Engineer: The target is tRNA 2-thiouridine synthesizing protein E from Paucidesulfovibrio, or possibly one domain of it: MATVEFNGKSFEVDEDGFLQSFDGWNPDWVEYVKEQEGIAEITDDHQKVIEFLQDYYKKNGIAPMVRILSKVTGFKLKQIYELFPSGPGKGACKMAGLPKPTGCV

The starting binder is a nanobody, numbered sequentially along its chain: QVQLQESGGGLVQAGGSLRLSCAVSGITVSTSLMYWYRQAPGKQRELVAIIFTRGGTGYADSAKGRFTISRDNTKNTVYLQMDNLKPEDTAVYYCNASANFVTYWGQGTQVTVSS

Computed backbone of the complex, before any changes:
Amino acid sequence: MATVEFNGKSFEVDEDGFLQSFDGWNPDWVEYVKEQEGIAEITDDHQKVIEFLQDYYKKNGIAPMVRILSKVTGFKLKQIYELFPSGPGKGACKMAGLPKPTGCV
Amino acid sequence: QVQLQESGGGLVQAGGSLRLSCAVSGITVSTSLMYWYRQAPGKQRELVAIIFTRGGTGYADSAKGRFTISRDNTKNTVYLQMDNLKPEDTAVYYCNASANFVTYWGQGTQVTVSS
Repeated sequence: MATVEFNGKSFEVDEDGFLQSFDGWNPDWVEYVKEQEGIAEITDDHQKVIEFLQDYYKKNGIAPMVRILSKVTGFKLKQIYELFPSGPGKGACKMAGLPKPTGCV
Repeated sequence: QVQLQESGGGLVQAGGSLRLSCAVSGITVSTSLMYWYRQAPGKQRELVAIIFTRGGTGYADSAKGRFTISRDNTKNTVYLQMDNLKPEDTAVYYCNASANFVTYWGQGTQVTVSS
């Protein structure tokens, strides 16, 4: 277990930099991951992905498959990589505060 | 308590239009994820449209270019404008809300498109 300090907030992360628990998520986490990903600005398109991922995770206990994410947001996989350079798992799910996904993202 | 009440369904000829309404109480539509789903007889319930808290929208492929989701925050109401209706659009249409990660369903409104 490790701790990340950003904007006066502390975040508990796993060995791959994912939050240990969604309960540790707040908006400063988005800014932290934005900097790590080299994303210039969090746009409304980024927020669509994050908002849906969080909603799906809280309802189902797991991250959605990429096909479900694409269907709901209207973003194809290529567009998801344009928004989140590390992709739907290491990029989008991490920024949304989901624990490291096992299998389905 | 939270209530979602759909209205505006009915019988319409192919090529026609309907506007569905979802009147919401107990939660605020502008801070909730709002969805329209539909279920045709013998089929699984499927997503039709979503409006995100910041106002962005998403559509199933079957709805793109024909359906428009919108909301009126002063009336706490979500709409689905359905244009160029096809017999394949015949289904019960459901309003769905997610507020603070809790999900709520309406009772549904029937849309029947005759050829």

Where does it sit?

Analyst: On a mostly helical surface. The target presents acidic D44, E51 and D55, basic K48, K58 and K59, and hydrophobic F22, F52 and V72. The binder meets them with all three CDR loops and framework residue L47. Every structure and outcome here is a computed prediction, with nothing measured in an assay.

Engineer: What does V102R in the binder's CDR3 do?

Analyst: Predicted affinity falls sharply. V102 has no steady contact with the target, yet with arginine there the model cannot place the binder reliably. The contacts don't explain this, and the starting design remains the current lead.

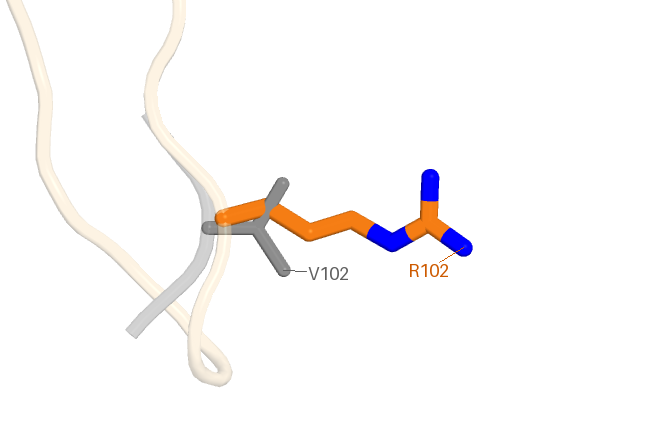
V102R is laid onto the earlier pose, with the old side chain gray, the new one orange and no target residue, blue in the close-ups, near enough to draw. In every panel, a dashed line is a polar contact in that particular model; the discussion ignores those that don't recur across predictions.

Engineer: And S98N, in the same loop?

Analyst: That mutant is far less likely to bind, by the model. S98 hydrogen-bonds to the target's D55 and K59, while asparagine yields no dependable pose. Its longer amide may not fit where a small hydroxyl does.

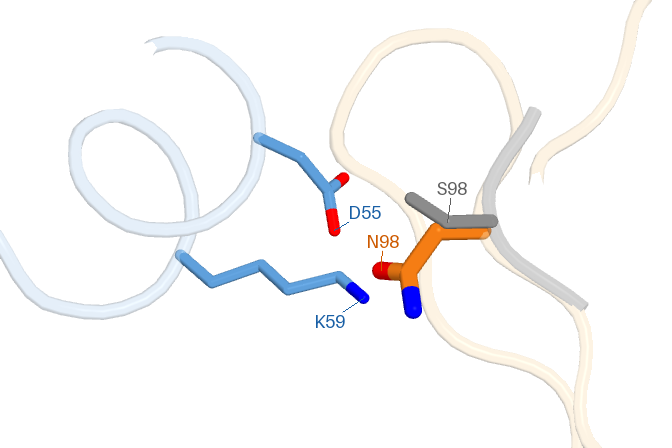
S98N is overlaid on the earlier pose beside target D55 and K59.

Engineer: What about T53V+F101L?

Analyst: It comes out far behind in the prediction. In CDR2, T53 rests against target E51 and hydrogen-bonds to it through both backbone and side chain. In CDR3, F101 lies against target F22, Q54 and K58. The mutant gives up a hydroxyl and an aromatic ring, and its placement becomes uncertain. Either loss could be responsible.

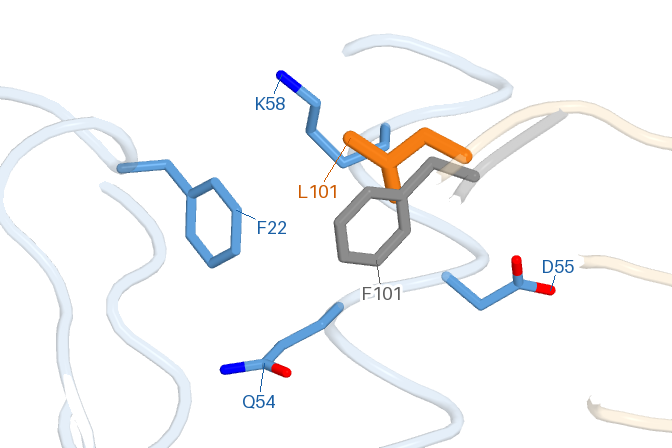
F101L is shown on the earlier pose with target F22, Q54, D55 and K58.

Engineer: How does I50R+Y59W fare?

Analyst: The pair is predicted to destabilize the complex severely. In CDR2, I50 touches target V72 and Y59 only grazes target K71. No convincing pose emerges for the mutant. A charge against a hydrophobic valine is a plausible cause, but the bulky tryptophan could also contribute.

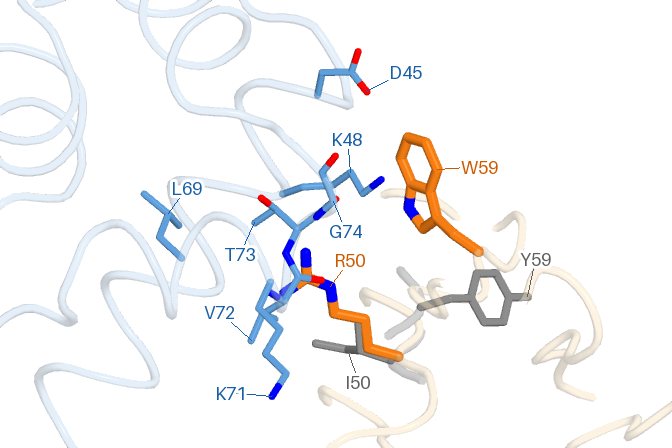
I50R+Y59W is laid onto the earlier pose near target K48, K71, V72 and T73.

Engineer: What happens with S98T+T103S, both in CDR3?

Analyst: Predicted affinity rises, and this becomes the current lead. T98 presses against target K59 in place of the serine's hydrogen bonds to D55 and K59. Position 103 just brushes K59 either way. Elsewhere, binder L33 picks up target F52, and binder F101 loses target Q54. Threonine's extra methyl may improve the fit, though neither edit is tested alone.

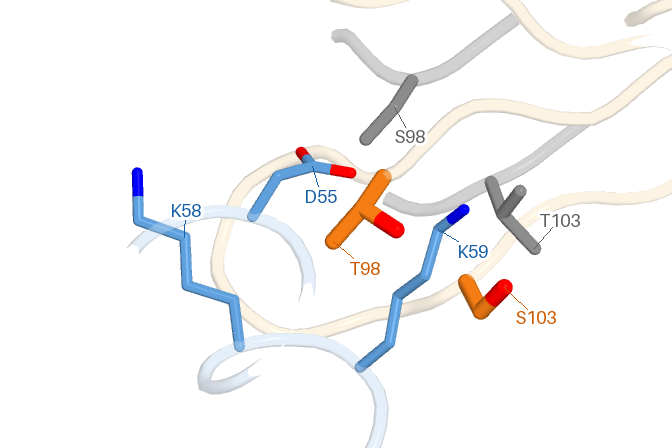
S98T+T103S is shown with target D55, K58 and K59.

Engineer: And F52W+R54T in CDR2?

Analyst: It is expected to reduce affinity greatly. In the current lead, the binder's F52 sits against target K48 and E51, while R54 forms a salt bridge with target D44 and leans on Q47. The mutant has no trustworthy pose. A larger ring may crowd the site and threonine cannot make that salt bridge, but the two effects can't be separated.

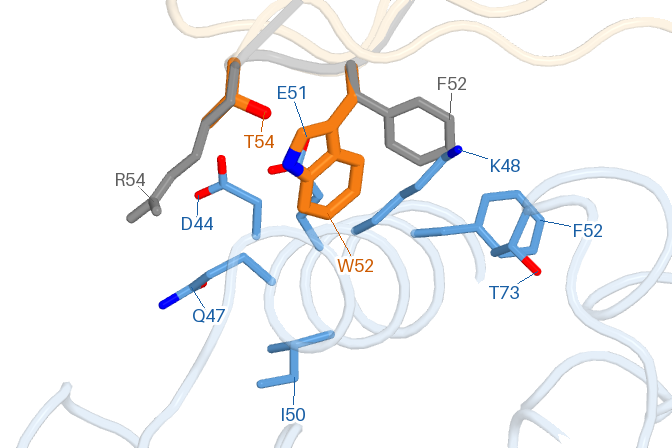
F52W+R54T is overlaid on the earlier pose among target D44, Q47, K48, E51 and F52.

Engineer: What does F52H do by itself?

Analyst: By the model, binding becomes much less likely, and no clear placement emerges. Histidine keeps a flat ring but is smaller and more polar. That suggests the nonpolar parts of target K48 and E51 are better covered by phenylalanine.

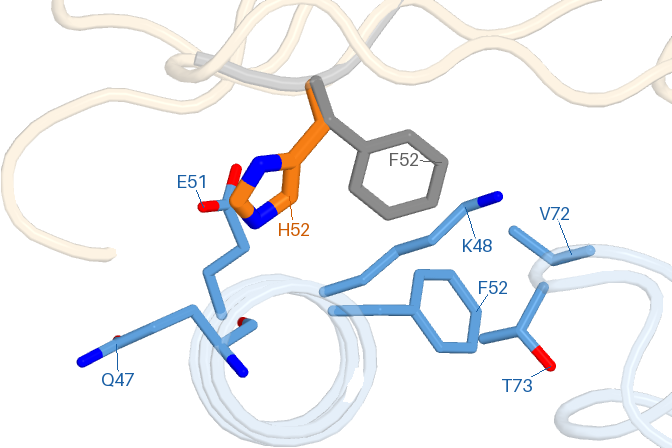
F52H is shown on the earlier pose near target K48, E51, F52 and T73.

Engineer: How about T53S+Y59R?

Analyst: This mutant comes out behind in the prediction. S53 keeps the hydrogen bonds to target E51 but loses threonine's packing against it. R59 makes no lasting contact, where tyrosine grazed target K71. The missing methyl may matter, although the arginine could share the blame.

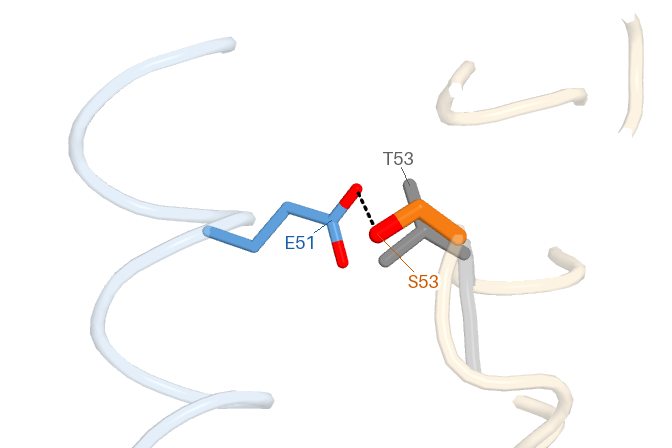
T53S is shown beside target E51.

Engineer: What does S103E in CDR3 give?

Analyst: It is predicted to stabilize the complex. Serine hardly reaches target K59, whereas glutamate lies along it and forms a salt bridge. The added length and opposite charge probably account for the gain. E103 joins T98 in the current lead.

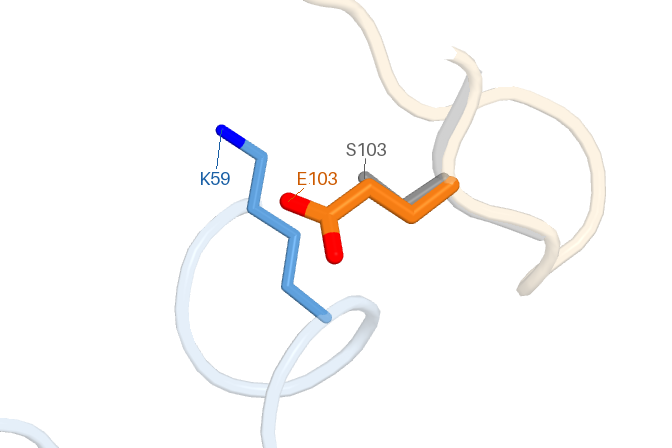
S103E is shown beside target K59.

Engineer: And R54E+F101Y?

Analyst: Predicted affinity drops steeply. Binder position 54 loses its salt bridge to target D44 and puts a negative charge near target E51. Y101 keeps target K58 but loses the contacts phenylalanine has with F22 and Y57 in the current lead. Charge repulsion and poorer aromatic packing are both plausible causes.

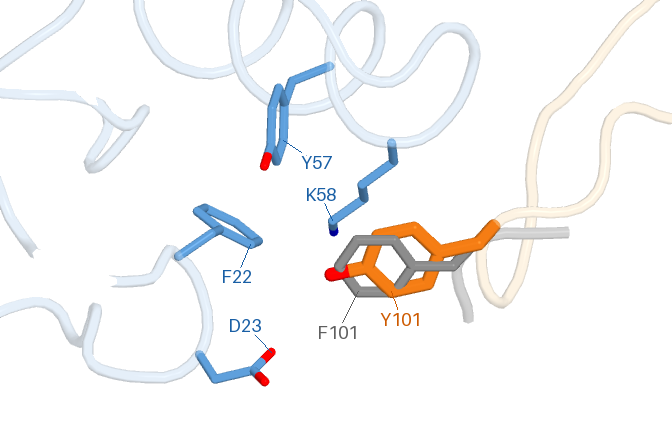
F101Y is shown with target F22, D23, Y57 and K58.

Engineer: What about G58N in CDR2?

Analyst: The edit is expected to enhance affinity, and it is carried forward. Glycine only skims target V72. Asparagine hydrogen-bonds to the backbone of target K71 and V72 and rests on T73, so its amide seems well suited to this helix end. Binder L47 also gains contact with V72 and binder F52 with T73, while binder Y35 loses its packing on target D55.

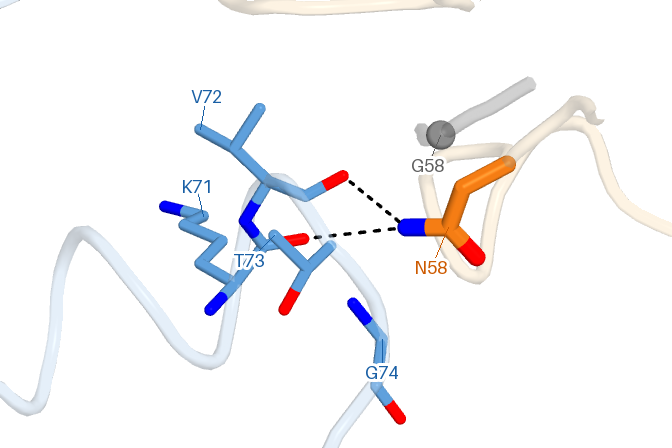
G58N is shown with target K71, V72, T73 and G74.

Engineer: How does G56N+N58G compare with the current lead?

Analyst: It lands far behind in the prediction. Binder N56 only brushes target D44 and K48, little more than glycine does. Restoring G58 removes the hydrogen bonds to the target backbone, and binder F52 loses T73. New packing of binder Y35 on target D55 and K59 does not compensate. The reversion probably explains part of the loss, and position 56 may need glycine's flexibility.

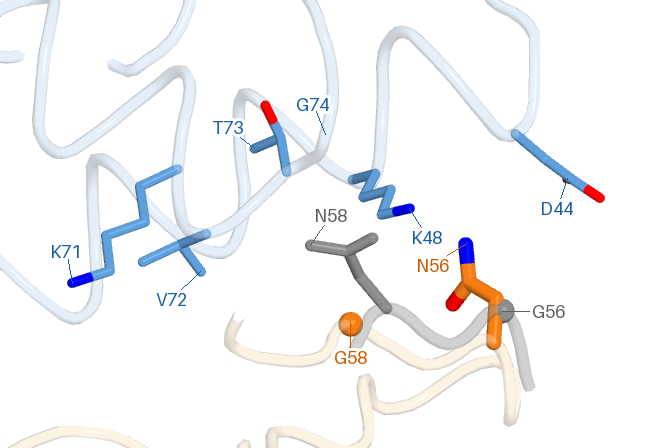
G56N+N58G is shown with target D44, K48, K71, V72 and T73.

Engineer: And R54S+N58G?

Analyst: Binding is much less likely, by the model. The reversion again loses the backbone hydrogen bonds, with the same changes at binder F52 and Y35. S54 has no stable contact, where arginine reaches target D44 and Q47. Every mutant replacing R54 fares badly, which suggests it matters, but each also carries another edit.

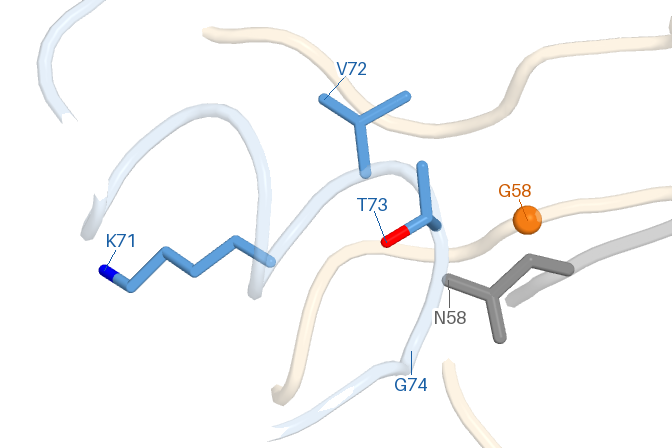
N58G is shown with target K71, V72, T73 and G74.

Engineer: What does N58A do alone?

Analyst: Predicted affinity falls. Alanine has no amide to bond to the target backbone and only grazes V72. Binder L33, I50 and F52 also lose their respective contacts with target F52, V72 and T73. Binder Y35 gains packing and binder T57 gains a backbone hydrogen bond to target K48, but the result still points to the value of asparagine's polar group.

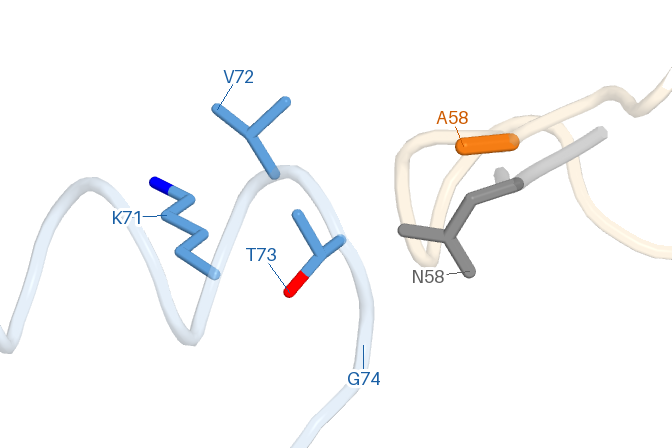
N58A is shown beside target K71, V72, T73 and G74.

Engineer: What happens with F101R+E103R?

Analyst: The pair is expected to reduce affinity substantially. R101 forms a salt bridge with target D23 and keeps K58, but loses F22. R103 still touches target K59, now with a like charge in place of the salt bridge. The new ion pair apparently cannot offset these changes, whose separate costs are unknown.

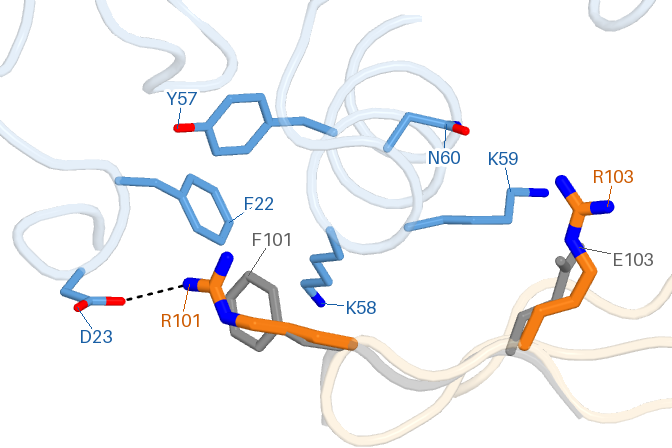
F101R+E103R is shown with target F22, D23, K58 and K59.

Engineer: How does F52L fare?

Analyst: It is predicted to destabilize the complex badly. The binder's phenylalanine lies against target K48 and T73 in the current lead, and with leucine the model settles on no reliable arrangement. Hydrophobic character alone seems insufficient here.

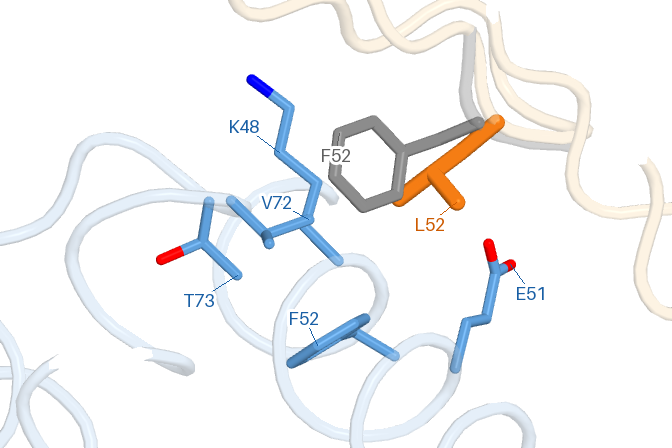
F52L is overlaid on the earlier pose near target K48, F52, V72 and T73.

Engineer: And F52M?

Analyst: It comes out well behind in the prediction. Methionine touches target K48, F52, V72 and T73, but the binder shifts. It gains hydrogen bonds from T31 to target K48 and from Y37 to target K59, plus Y35 packing on D55. It loses L33 against target D55, L47 against V72 and the T53 backbone bond to E51. Phenylalanine's particular size and rigid, nonpolar ring may be what holds the original pose.

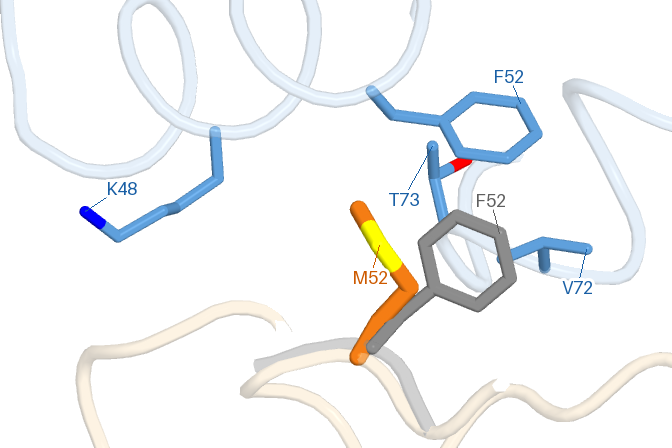
F52M is shown with the old binder laid onto the new pose, beside target K48, F52, V72 and T73.

Engineer: Which design is best overall?

Analyst: The current lead, which is G58N+S98T+T103E relative to the start. It is far more likely to bind than the starting design, by the model, and its interface is predicted with confidence. Its sequence is: QVQLQESGGGLVQAGGSLRLSCAVSGITVSTSLMYWYRQAPGKQRELVAIIFTRGGTNYADSAKGRFTISRDNTKNTVYLQMDNLKPEDTAVYYCNATANFVEYWGQGTQVTVSS

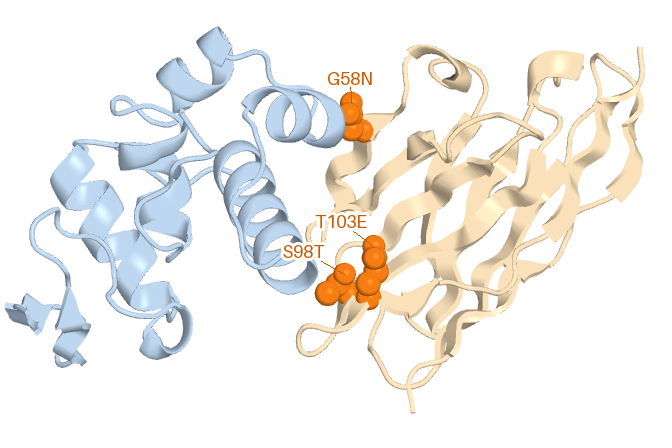
The final complex has the target in pale blue, the binder in pale orange and the side chains that differ from the start as orange spheres.

Engineer: So what does this target want from a binder?

Analyst: The predictions favor phenylalanine at binder position 52, against target K48 and T73. They favor asparagine at 58 to bond with the backbone of target K71 and V72, and glutamate at 103 to pair with target K59, with a compact threonine at 98 alongside.

With less certainty, since their edits come in pairs, they favor keeping T53 against target E51, positive R54 opposite D44, hydrophobic I50 on V72 and aromatic F101 on F22 and K58. Binder L33, Y35 and L47 complete the interface but are never varied.

They argue against replacing the binder's F52, stripping the amide from 58, or putting asparagine at 98 or arginine at 102. They also suggest avoiding like charges, whether an acid at 54 near target E51 or a base at 103 near target K59.